Interviewer: The target is Adenain, from Araneidae, and the sequence used here may be a single domain of it: MNGNQIHFILSRDSTTSPFFKGVYASDKIPFIKEKKYAFVVNSDESSEPGSHWLAFYCENGCIEFFDSFGNPPDFYDSRFHEITLRYPSVCWNSTPLQNLTSNVCGMYCIYFILKRCQGNSLYSIVNNLVHCKTNDFRL
The starting design is a minibinder of 85 residues: QEFFSHEKAAENNLERFKEAAKDPKDKKKLSQSLKNAKRSFKYLARYYKENGDEEKLKLLRELAKEVAKKFGGIGAKKGDFFLDD

In silico complex, binder last:
């Protein structure tokens, strides 16, 4: 799944479009004034081919970072950690949801933003994804 | 709650590297998992320094040496896990 497909889905969904800011390379993240927002970011800068999709969600002074590999924002581009320093509360998932060689990270980001904008917590979303993954892989 | 633990995420990456090392013929998986393990030592060292946790930083440096020693033959070079003072 590429950045244009992610943008198309999240910008046109009535639940996500009010809060979704866009899809960015790691060096092209805009300053966001709104108190509630979401965006998708690539782990690579705009000069690179792009390797992994990640999601940010902000609400009520808490910045949330979603990574289907389960890495903290500190793991990636230094700008991701710098974003989290602007907020009094930071949350992210350390639970890995996919294999390193899988290319489904864009689908995970779409699902996270959709469910989060619907009012489900980061914890609930990740726990449901862990459950679904386990059942699917058992089959 | 350990839902967003820096230590847990780093443990996952190290375990993925150890698993990839069992079949070094998959060079892409091995290379990616090694890169991720290196980055995990790096962010853990920064995290412990920022928190003033000198004992965990010391233990992390010792773990880095042991990993480099054990897996040096499959591309884990001595400098890969260098943790700056």
């Amino acid at each position: 799944m590429n950045g244009n497909q992610i943008h198309f889905i999240l910008s046109r969904d009535s639940t996500t479009s009010p809060f979704f800011k866009g899809v960015y390379a790691s060096d092209k993240i805009p300053f966001i004034k709104e108190k509630k927002y979401a965006f998708v970011v690539n782990s690579d800068e705009s000069s690179e081919p792009g390797s992994h999709w990640l999601a940010f969600y902000c609400e009520n002074g808490c910045i949330e970072f979603f990574d289907s590999f389960g890495n903290p924002p500190d793991f990636y581009d230094s700008r991701f950690h710098e974003i989290t320093l602007r907020y009094p509360s930071v949350c992210w998932n350390s639970t890995p949801l996919q294999n390193l060689t899988s290319n489904v990270c864009g689908m995970y980001c779409i699902y996270f933003i959709l469910k989060r904008c619907q009012g489900n917590s980061l914890y609930s979303i990740v726990n449901n994804l862990v459950h679904c993954k386990t059942n699917d892989f058992r089959l | 709650q350990e839902f967003f633990s820096h230590e847990k995420a780093a443990e996952n990456n190290l375990e993925r590297f150890k698993e990839a090392a069992k079949d070094p013929k998959d060079k892409k998986k091995l290379s990616q998992s090694l890169k991720n393990a290196k980055r995990s030592f790096k962010y853990l060292a920064r995290y412990y320094k920022e928190n003033g946790d000198e004992e965990k930083l010391k233990l992390l440096r010792e773990l880095a040496k042991e990993v480099a020693k054990k897996f040096g033959g499959i591309g884990a070079k001595k400098g890969d896990f260098f943790l700056d003072d």
Everything said here about structure or binding comes from a structure prediction model, not from laboratory measurement. The first trial is N12V. N12 sits on the binder's first helix, where its side chain hydrogen-bonds to the backbone of the target's S94 and rests against the target's P96. Is binding to the target predicted to be diminished in the N12V variant?

Designer: Yes, heavily diminished, so the starting design remains the baseline. The model no longer settles on a believable complex. Valine's side chain is nonpolar and cannot replace that hydrogen bond, which is probably part of the trouble.

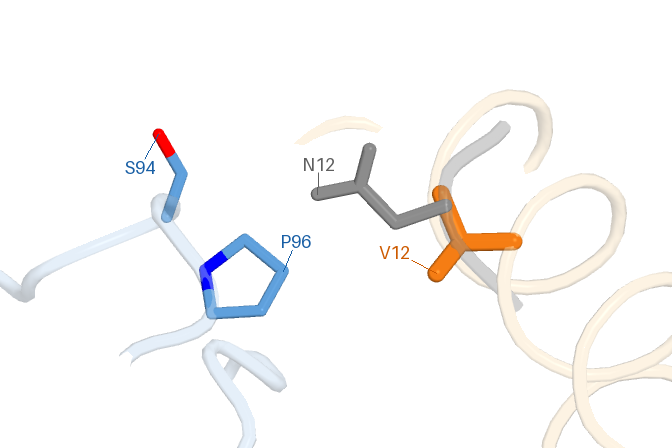
Close-up of N12V, with the old side chain in gray, the new one in orange and the target's S94 and P96 in blue. Dashes in these pictures mark polar contacts in a single prediction; the discussion ignores those that don't recur across predictions.

Interviewer: Trial two is E19I, further along the same helix. E19 has no lasting contact with the target. I would like to ask, if you don't mind, whether E19I is bad news for the predicted binding.

Designer: No, it's good news: predicted binding improves, and E19I joins the baseline. I19 now rests against the target's T101, and the whole binder shifts. F4 picks up the target's P72 and S94, and R16 picks up F69, while F3 loses N93, L122 and its backbone hydrogen bond to S94. A nonpolar side chain probably suits this spot better than a charge with no partner, though the shift makes the gain hard to pin on one contact.

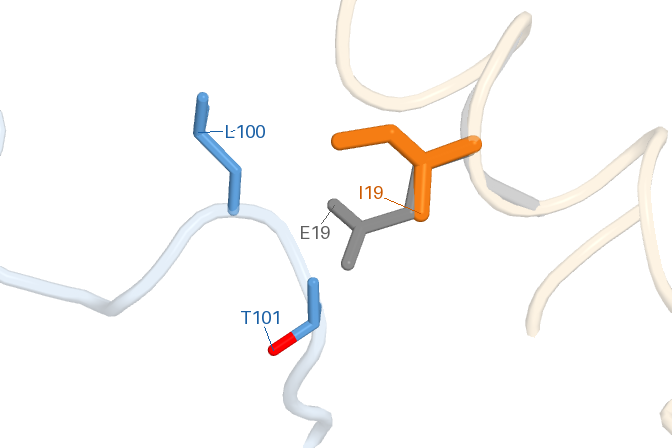
Close-up of E19I, with the old binder laid onto the new pose and the target's L100 and T101 drawn.

Interviewer: Trial three moves to the second helix with R39H. In the baseline, R39 lies against the target's F75 and Y76. Going by the predictions, would you keep the R39H variant or drop it?

Designer: Drop it; predicted binding suffers badly. The model cannot place this variant with any confidence, and the baseline stands. Histidine is shorter than arginine and mostly uncharged at neutral pH, so it likely gives up both reach and positive charge.

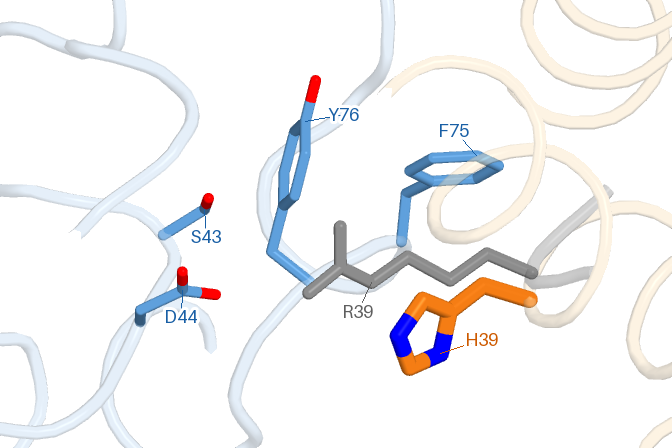
Close-up of R39H, with the variant laid onto the earlier design's pose and the target's S43, D44, F75 and Y76 drawn.

Interviewer: Next is R16E, on the first helix. R16 packs against the target's F69 and L100. Is binding predicted to be diminished in the R16E variant?

Designer: Yes, and by a wide margin; the baseline is unchanged. No trustworthy pose emerges. The substitution replaces a long, positive side chain with a shorter, negative one, and the likeliest reading is that this site does not tolerate the reversal.

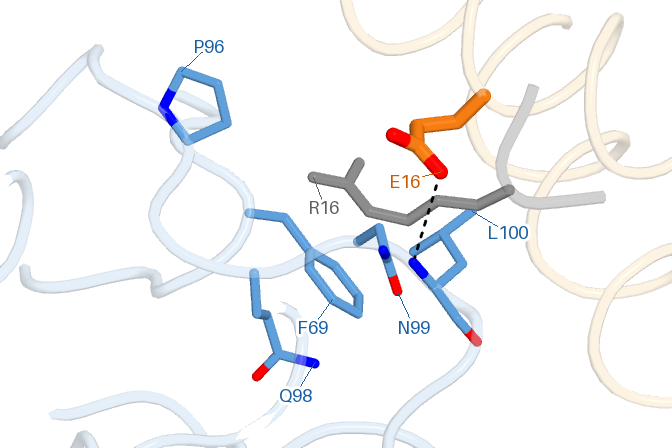
Close-up of R16E, with the target's F69, P96, Q98, N99 and L100 drawn.

Interviewer: Trial five makes two substitutions at once, E2Q + K35Y. E2, in the binder's opening loop, hydrogen-bonds through its backbone to the target's S94. K35, on the second helix, forms salt bridges with the target's D44 and E48. Is the pair bad news for the predicted binding?

Designer: Yes, it's very bad news, and the baseline stays put. Again the model finds no dependable complex. Tyrosine cannot form K35's salt bridges with those two acidic residues, which may well matter, but the trial cannot separate that loss from any effect of E2Q.

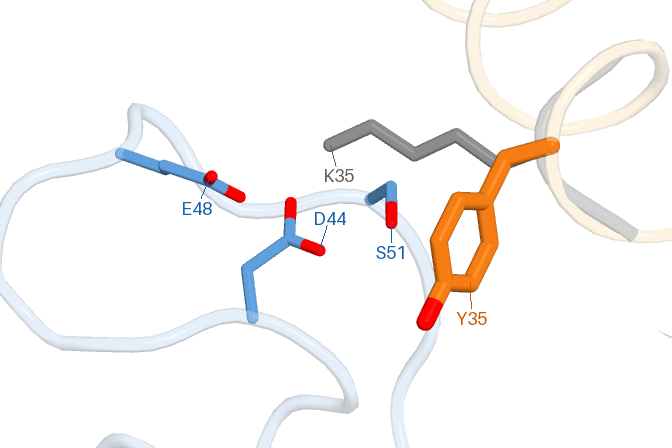
Close-up of K35Y, with the variant laid onto the earlier design's pose and the target's D44, E48 and S51 drawn.

Interviewer: Then N13S, on the first helix. N13 hydrogen-bonds to the target's N71, so a contact is at stake. Keep the variant or drop it, on the predictions?

Designer: Keep it; predicted binding improves, and N13S enters the baseline. S13 itself has no lasting contact. The changes are elsewhere: F4 exchanges the target's S94 for N71, Q32 hydrogen-bonds to the backbone of G50, and K35 packs on D44. Perhaps the smaller serine lets the neighbouring contacts settle, but that is only an inference.

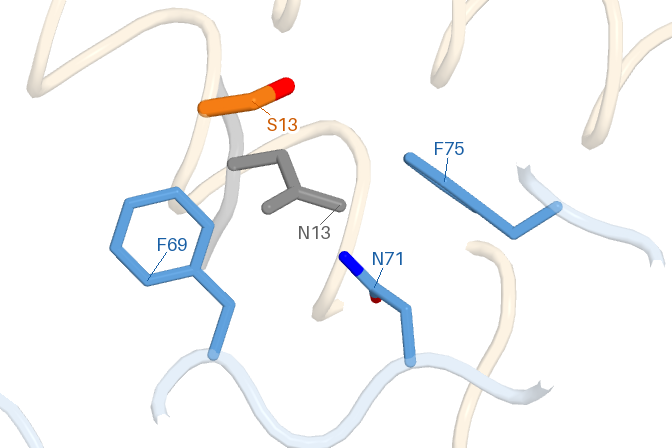
Close-up of N13S, with the target's F69, N71 and F75 drawn.

Interviewer: Trial seven is E15S, also on the first helix. E15 only grazes the target's L100. Is binding predicted to be diminished in the E15S variant?

Designer: No, it is undiminished, but it is no better either, so the baseline keeps E15. S15 grazes L100 just as lightly. With so little contact before or after, the identity of this side chain probably counts for little.

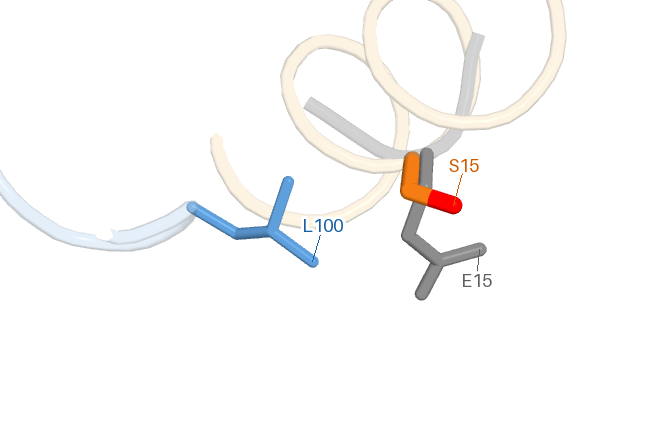
Close-up of E15S, with the target's L100 drawn.

Interviewer: Now A9N. A9, near the start of the first helix, makes only slight contact with the target's N71. Asparagine could offer more. Is the substitution bad news for predicted binding?

Designer: Yes, very bad news, and A9 stays in the baseline. The new side chain does hydrogen-bond to N71 and pack against F75, so the contacts alone don't explain the fall. Asparagine is bulkier and more polar than alanine, and accommodating it may cost more than the new contacts return.

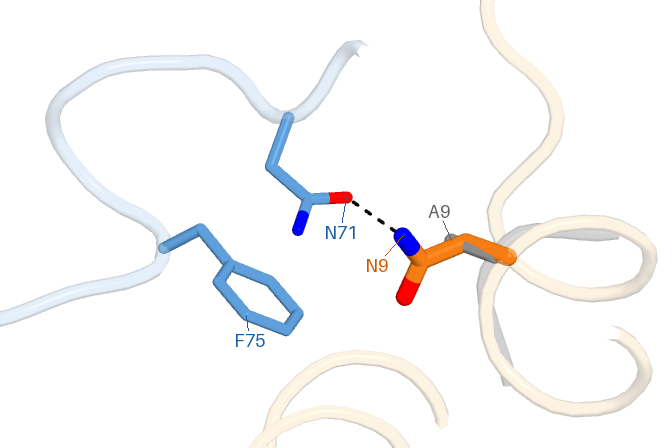
Close-up of A9N, with the target's N71 and F75 drawn.

Interviewer: Trial nine is F3Y, in the opening loop. Since the binder shifted, F3 has had only a light touch on the target's S94. Would you keep F3Y or drop it, as the model sees it?

Designer: Either way; predicted binding doesn't shift, and the baseline keeps F3. Y3 touches S94 as lightly as before. The added hydroxyl finds no listed partner, which fits the flat result.

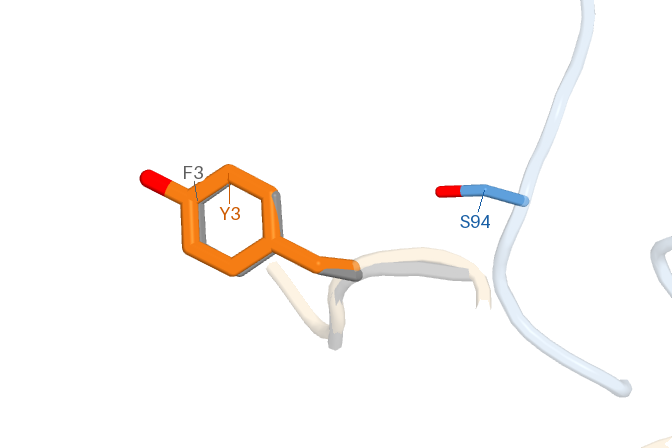
Close-up of F3Y, with the target's S94 drawn.

Interviewer: The same position gets a charge in trial ten, F3E. The starting point is again that light touch on S94. Is binding predicted to be diminished in the F3E variant?

Designer: No; it is enhanced, and F3E becomes part of the baseline. The contacts don't say why, since E3 also just grazes S94. One possibility is that a weakly engaged, exposed position prefers a polar side chain to a greasy one.

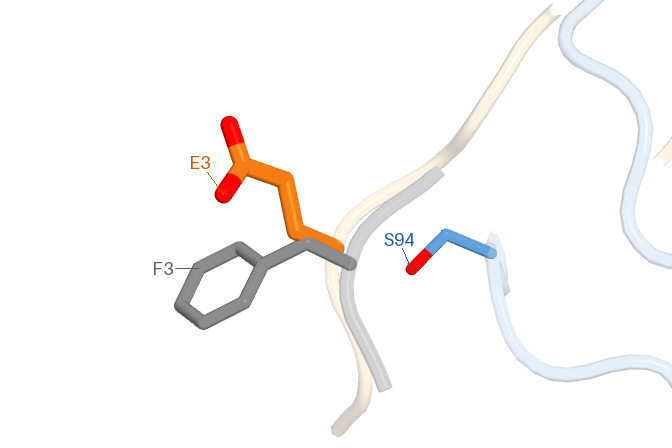
Close-up of F3E, with the target's S94 drawn.

Interviewer: Trial eleven is Q32K, on the second helix. Q32 hydrogen-bonds to the backbone of the target's G50 and to N103, and packs on S51. Is losing it bad news for predicted binding?

Designer: Neither good nor bad, so Q32 remains in the baseline. K32 keeps the packing on S51 but neither hydrogen bond, while Q1 gains contact with the target's Y123. Those two hydrogen bonds are apparently not critical in the model.

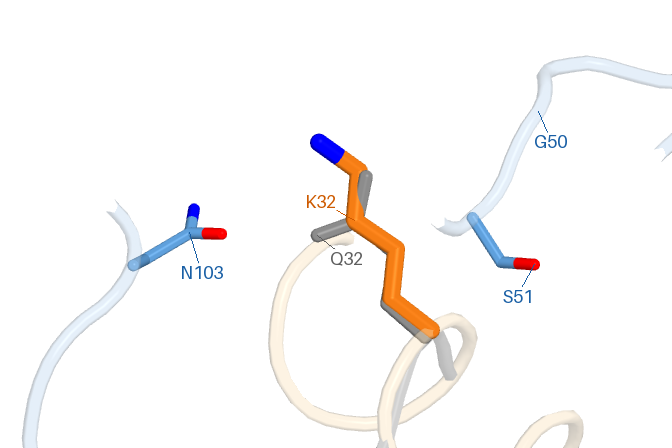
Close-up of Q32K, with the target's G50, S51 and N103 drawn.

Interviewer: Then Y43H, further along the second helix. Y43 packs on the target's P72, D74 and F75, and hydrogen-bonds to D74. Would the predictions have you keep this variant or drop it?

Designer: Drop it; predicted binding is worse, and the baseline holds. H43 retains every one of those contacts, and R39 and R46 even gain hydrogen bonds to the backbone of S43 and D74. F4, however, loses N71. The contact list doesn't account for the drop; histidine's smaller ring may simply fill the site less well.

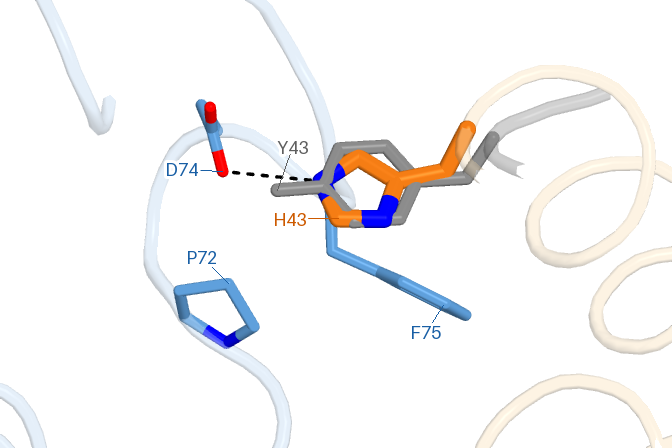
Close-up of Y43H, with the target's P72, D74 and F75 drawn.

Interviewer: Trial thirteen tries Y43R at the same place, with the same contacts at stake. D74 is acidic, so a positive charge might seem welcome. Is binding predicted to be diminished?

Designer: Yes, severely, and Y43 stays. The model loses confidence in the pose altogether. Arginine has no aromatic ring to set against P72 and F75, and nearby D74 evidently does not make up for that.

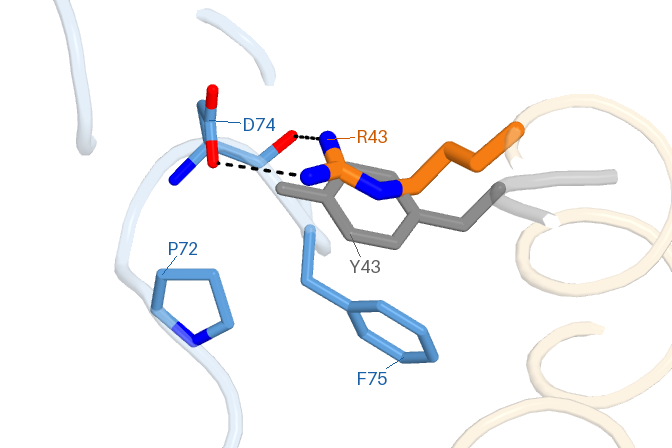
Close-up of Y43R, with the target's P72, D74 and F75 drawn.

Interviewer: Trial fourteen is another double, F4Y + N36Q. F4, in the opening loop, packs on the target's N71 and P72. N36, on the second helix, only skims S51, H52, F69, F75 and Y76. Is the pair bad news for predicted binding?

Designer: No, it's good news, and both substitutions go into the baseline. Y4 keeps its packing, adds G70 and hydrogen-bonds to N71. Q36 packs on F69 and hydrogen-bonds to Y76, though K35 loses S51. Each new side chain gains a polar contact, which probably helps, but this trial cannot divide the credit.

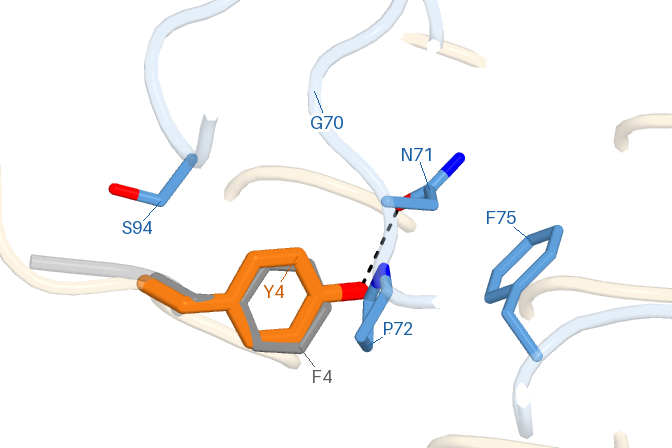
Close-up of F4Y, with the target's G70, N71, P72, F75 and S94 drawn.

Interviewer: Back to position 32 with Q32N. In the current baseline, Q32 just packs on the target's S51. Keep or drop, by the predictions?

Designer: Either way; predicted binding doesn't move, so the baseline keeps Q32. N32 still packs on S51. K28 gains a hydrogen bond to the backbone of G50, and R16 loses one to the backbone of L100. The site seems tolerant of different polar side chains.

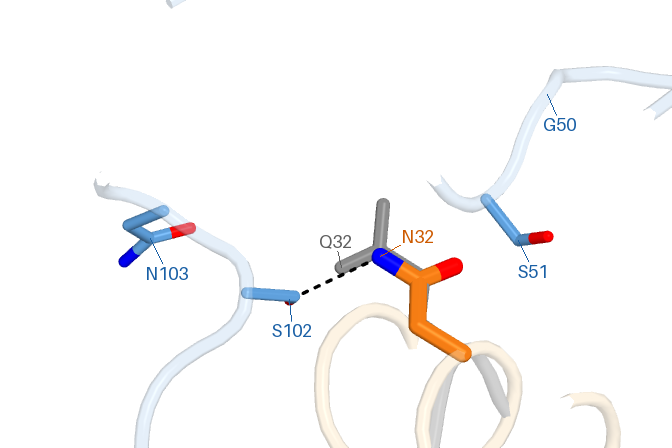
Close-up of Q32N, with the target's G50, S51, S102 and N103 drawn.

Interviewer: Trial sixteen is Y4L + S40A. Y4 packs on the target's G70, N71 and P72 and hydrogen-bonds to N71. S40, on the second helix, packs on F75. Is binding predicted to be diminished in this variant?

Designer: Yes, greatly, and the baseline is untouched. A40 still packs on F75, but L4 moves to G70, S94 and P96 without the hydrogen bond to N71. R16 also loses its hydrogen bonds to the backbone of N99 and L100. Leucine's lack of a polar group is a plausible cause, but two substitutions came together here.

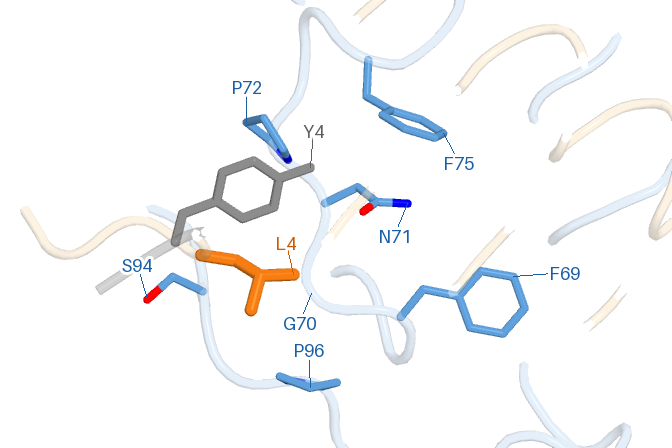
Close-up of Y4L, with the target's F69, G70, N71, P72, F75, S94 and P96 drawn.

Interviewer: Next, Q36E + Y43W. Q36 packs on the target's F69 and hydrogen-bonds to Y76. Y43 packs on P72, D74 and F75 and hydrogen-bonds to D74. Is this pair bad news for the predicted binding?

Designer: Yes, very bad news; the baseline keeps both residues. E36 and W43 preserve the packing, but each loses its hydrogen bond, and R16 again lets go of the backbone of N99 and L100. Those lost polar contacts may explain the fall, though the two substitutions can't be told apart.

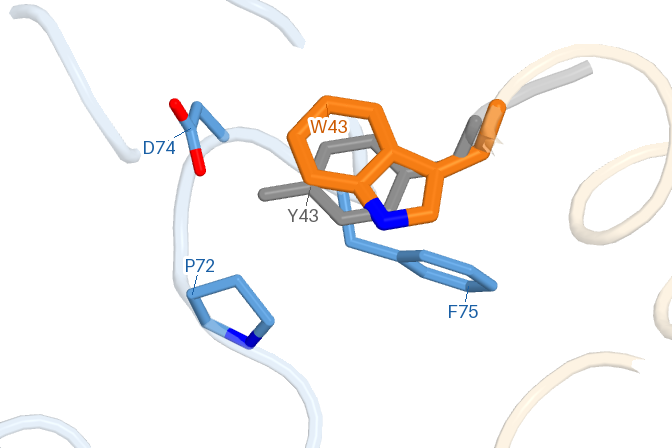
Close-up of Y43W, with the target's P72, D74 and F75 drawn.

Interviewer: Trial eighteen takes Y4L by itself, with the same Y4 contacts at stake. On the predictions, keep it or drop it?

Designer: Drop it; predicted binding suffers badly, and Y4 stays. So Y4L is damaging in the model even without S40A. L4 has no lasting contact at all, E2 loses its backbone hydrogen bond to S94, and R16 loses N99 and L100 once more. Leucine has neither the aromatic ring nor the hydroxyl, and the loop probably needs at least one of them to stay in place.

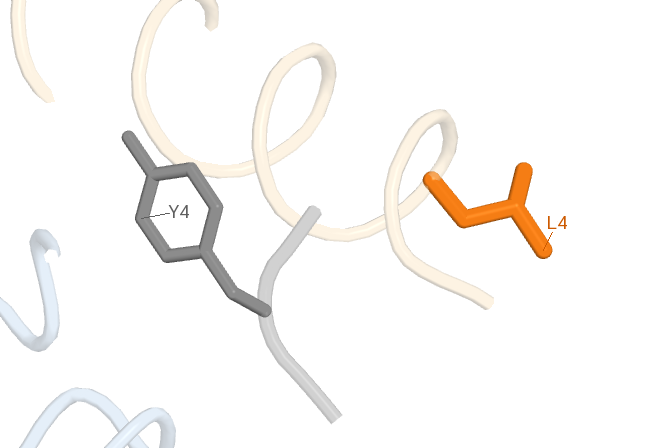
Close-up of Y4L on its own, with the old binder laid onto the new pose and no target residue close enough to be drawn.

Interviewer: Trial nineteen is K25G, in a loop of the binder. K25 has no lasting contact with the target. Is binding predicted to be diminished in the K25G variant?

Designer: No, it is undiminished, and not improved, so the baseline keeps K25. G25 doesn't touch the target either, which fits a position away from the interface.

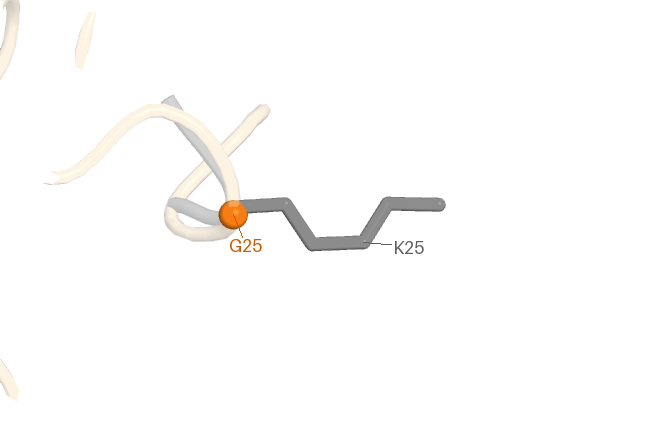
Close-up of K25G, with no target residue close enough to be drawn.

Interviewer: That is the last trial. Which design comes out on top?

Designer: The baseline as it stood after F4Y + N36Q. It carries E19I, N13S, F3E, F4Y and N36Q, and its predicted binding is far better than the starting design's.
The final sequence: QEEYSHEKAAENSLERFKIAAKDPKDKKKLSQSLKQAKRSFKYLARYYKENGDEEKLKLLRELAKEVAKKFGGIGAKKGDFFLDD

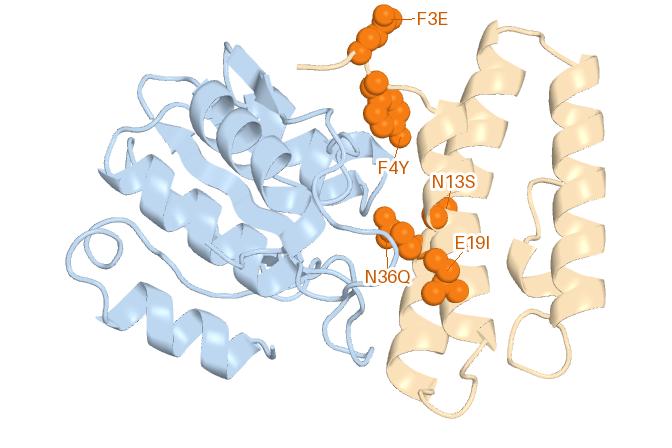
The whole final complex, with the target in pale blue, the binder in pale orange and the side chains that differ from the start shown as orange spheres.

Interviewer: What, then, does this target want from a binder?

Designer: The predictions favor positive charge in three places. R16 packs on the target's F69 and L100 and hydrogen-bonds to the backbone of N99, L100 and S102; glutamate there is ruinous. R39 reaches S43, D44 and S51, and histidine fails in its place. K35 pairs with acidic D44 and E48, though its only test came alongside E2Q.

They also favor tyrosine at two positions. Y43 sits against P72, D74 and F75; histidine is worse and arginine far worse, while tryptophan was tried only together with Q36E. Y4 packs on G70, N71 and P72, and leucine fails there even alone. Whether Y4 beats phenylalanine is less certain, because F4Y arrived with N36Q. The same doubt covers Q36, which contacts F69 and Y76.

On the first helix, the model prefers nonpolar I19 near L100 and T101, polar N12 over valine, small A9 over asparagine, and S13 over asparagine. Positions 15, 25 and 32 tolerate the changes tried, and position 3 accepts tyrosine and does better with glutamate.

What to avoid is reversing the charge at R16, giving up the tyrosines at 4 and 43, or trusting a new contact for its own sake. A9N gains a hydrogen bond and is predicted to bind far worse; N13S loses one and is predicted to bind better.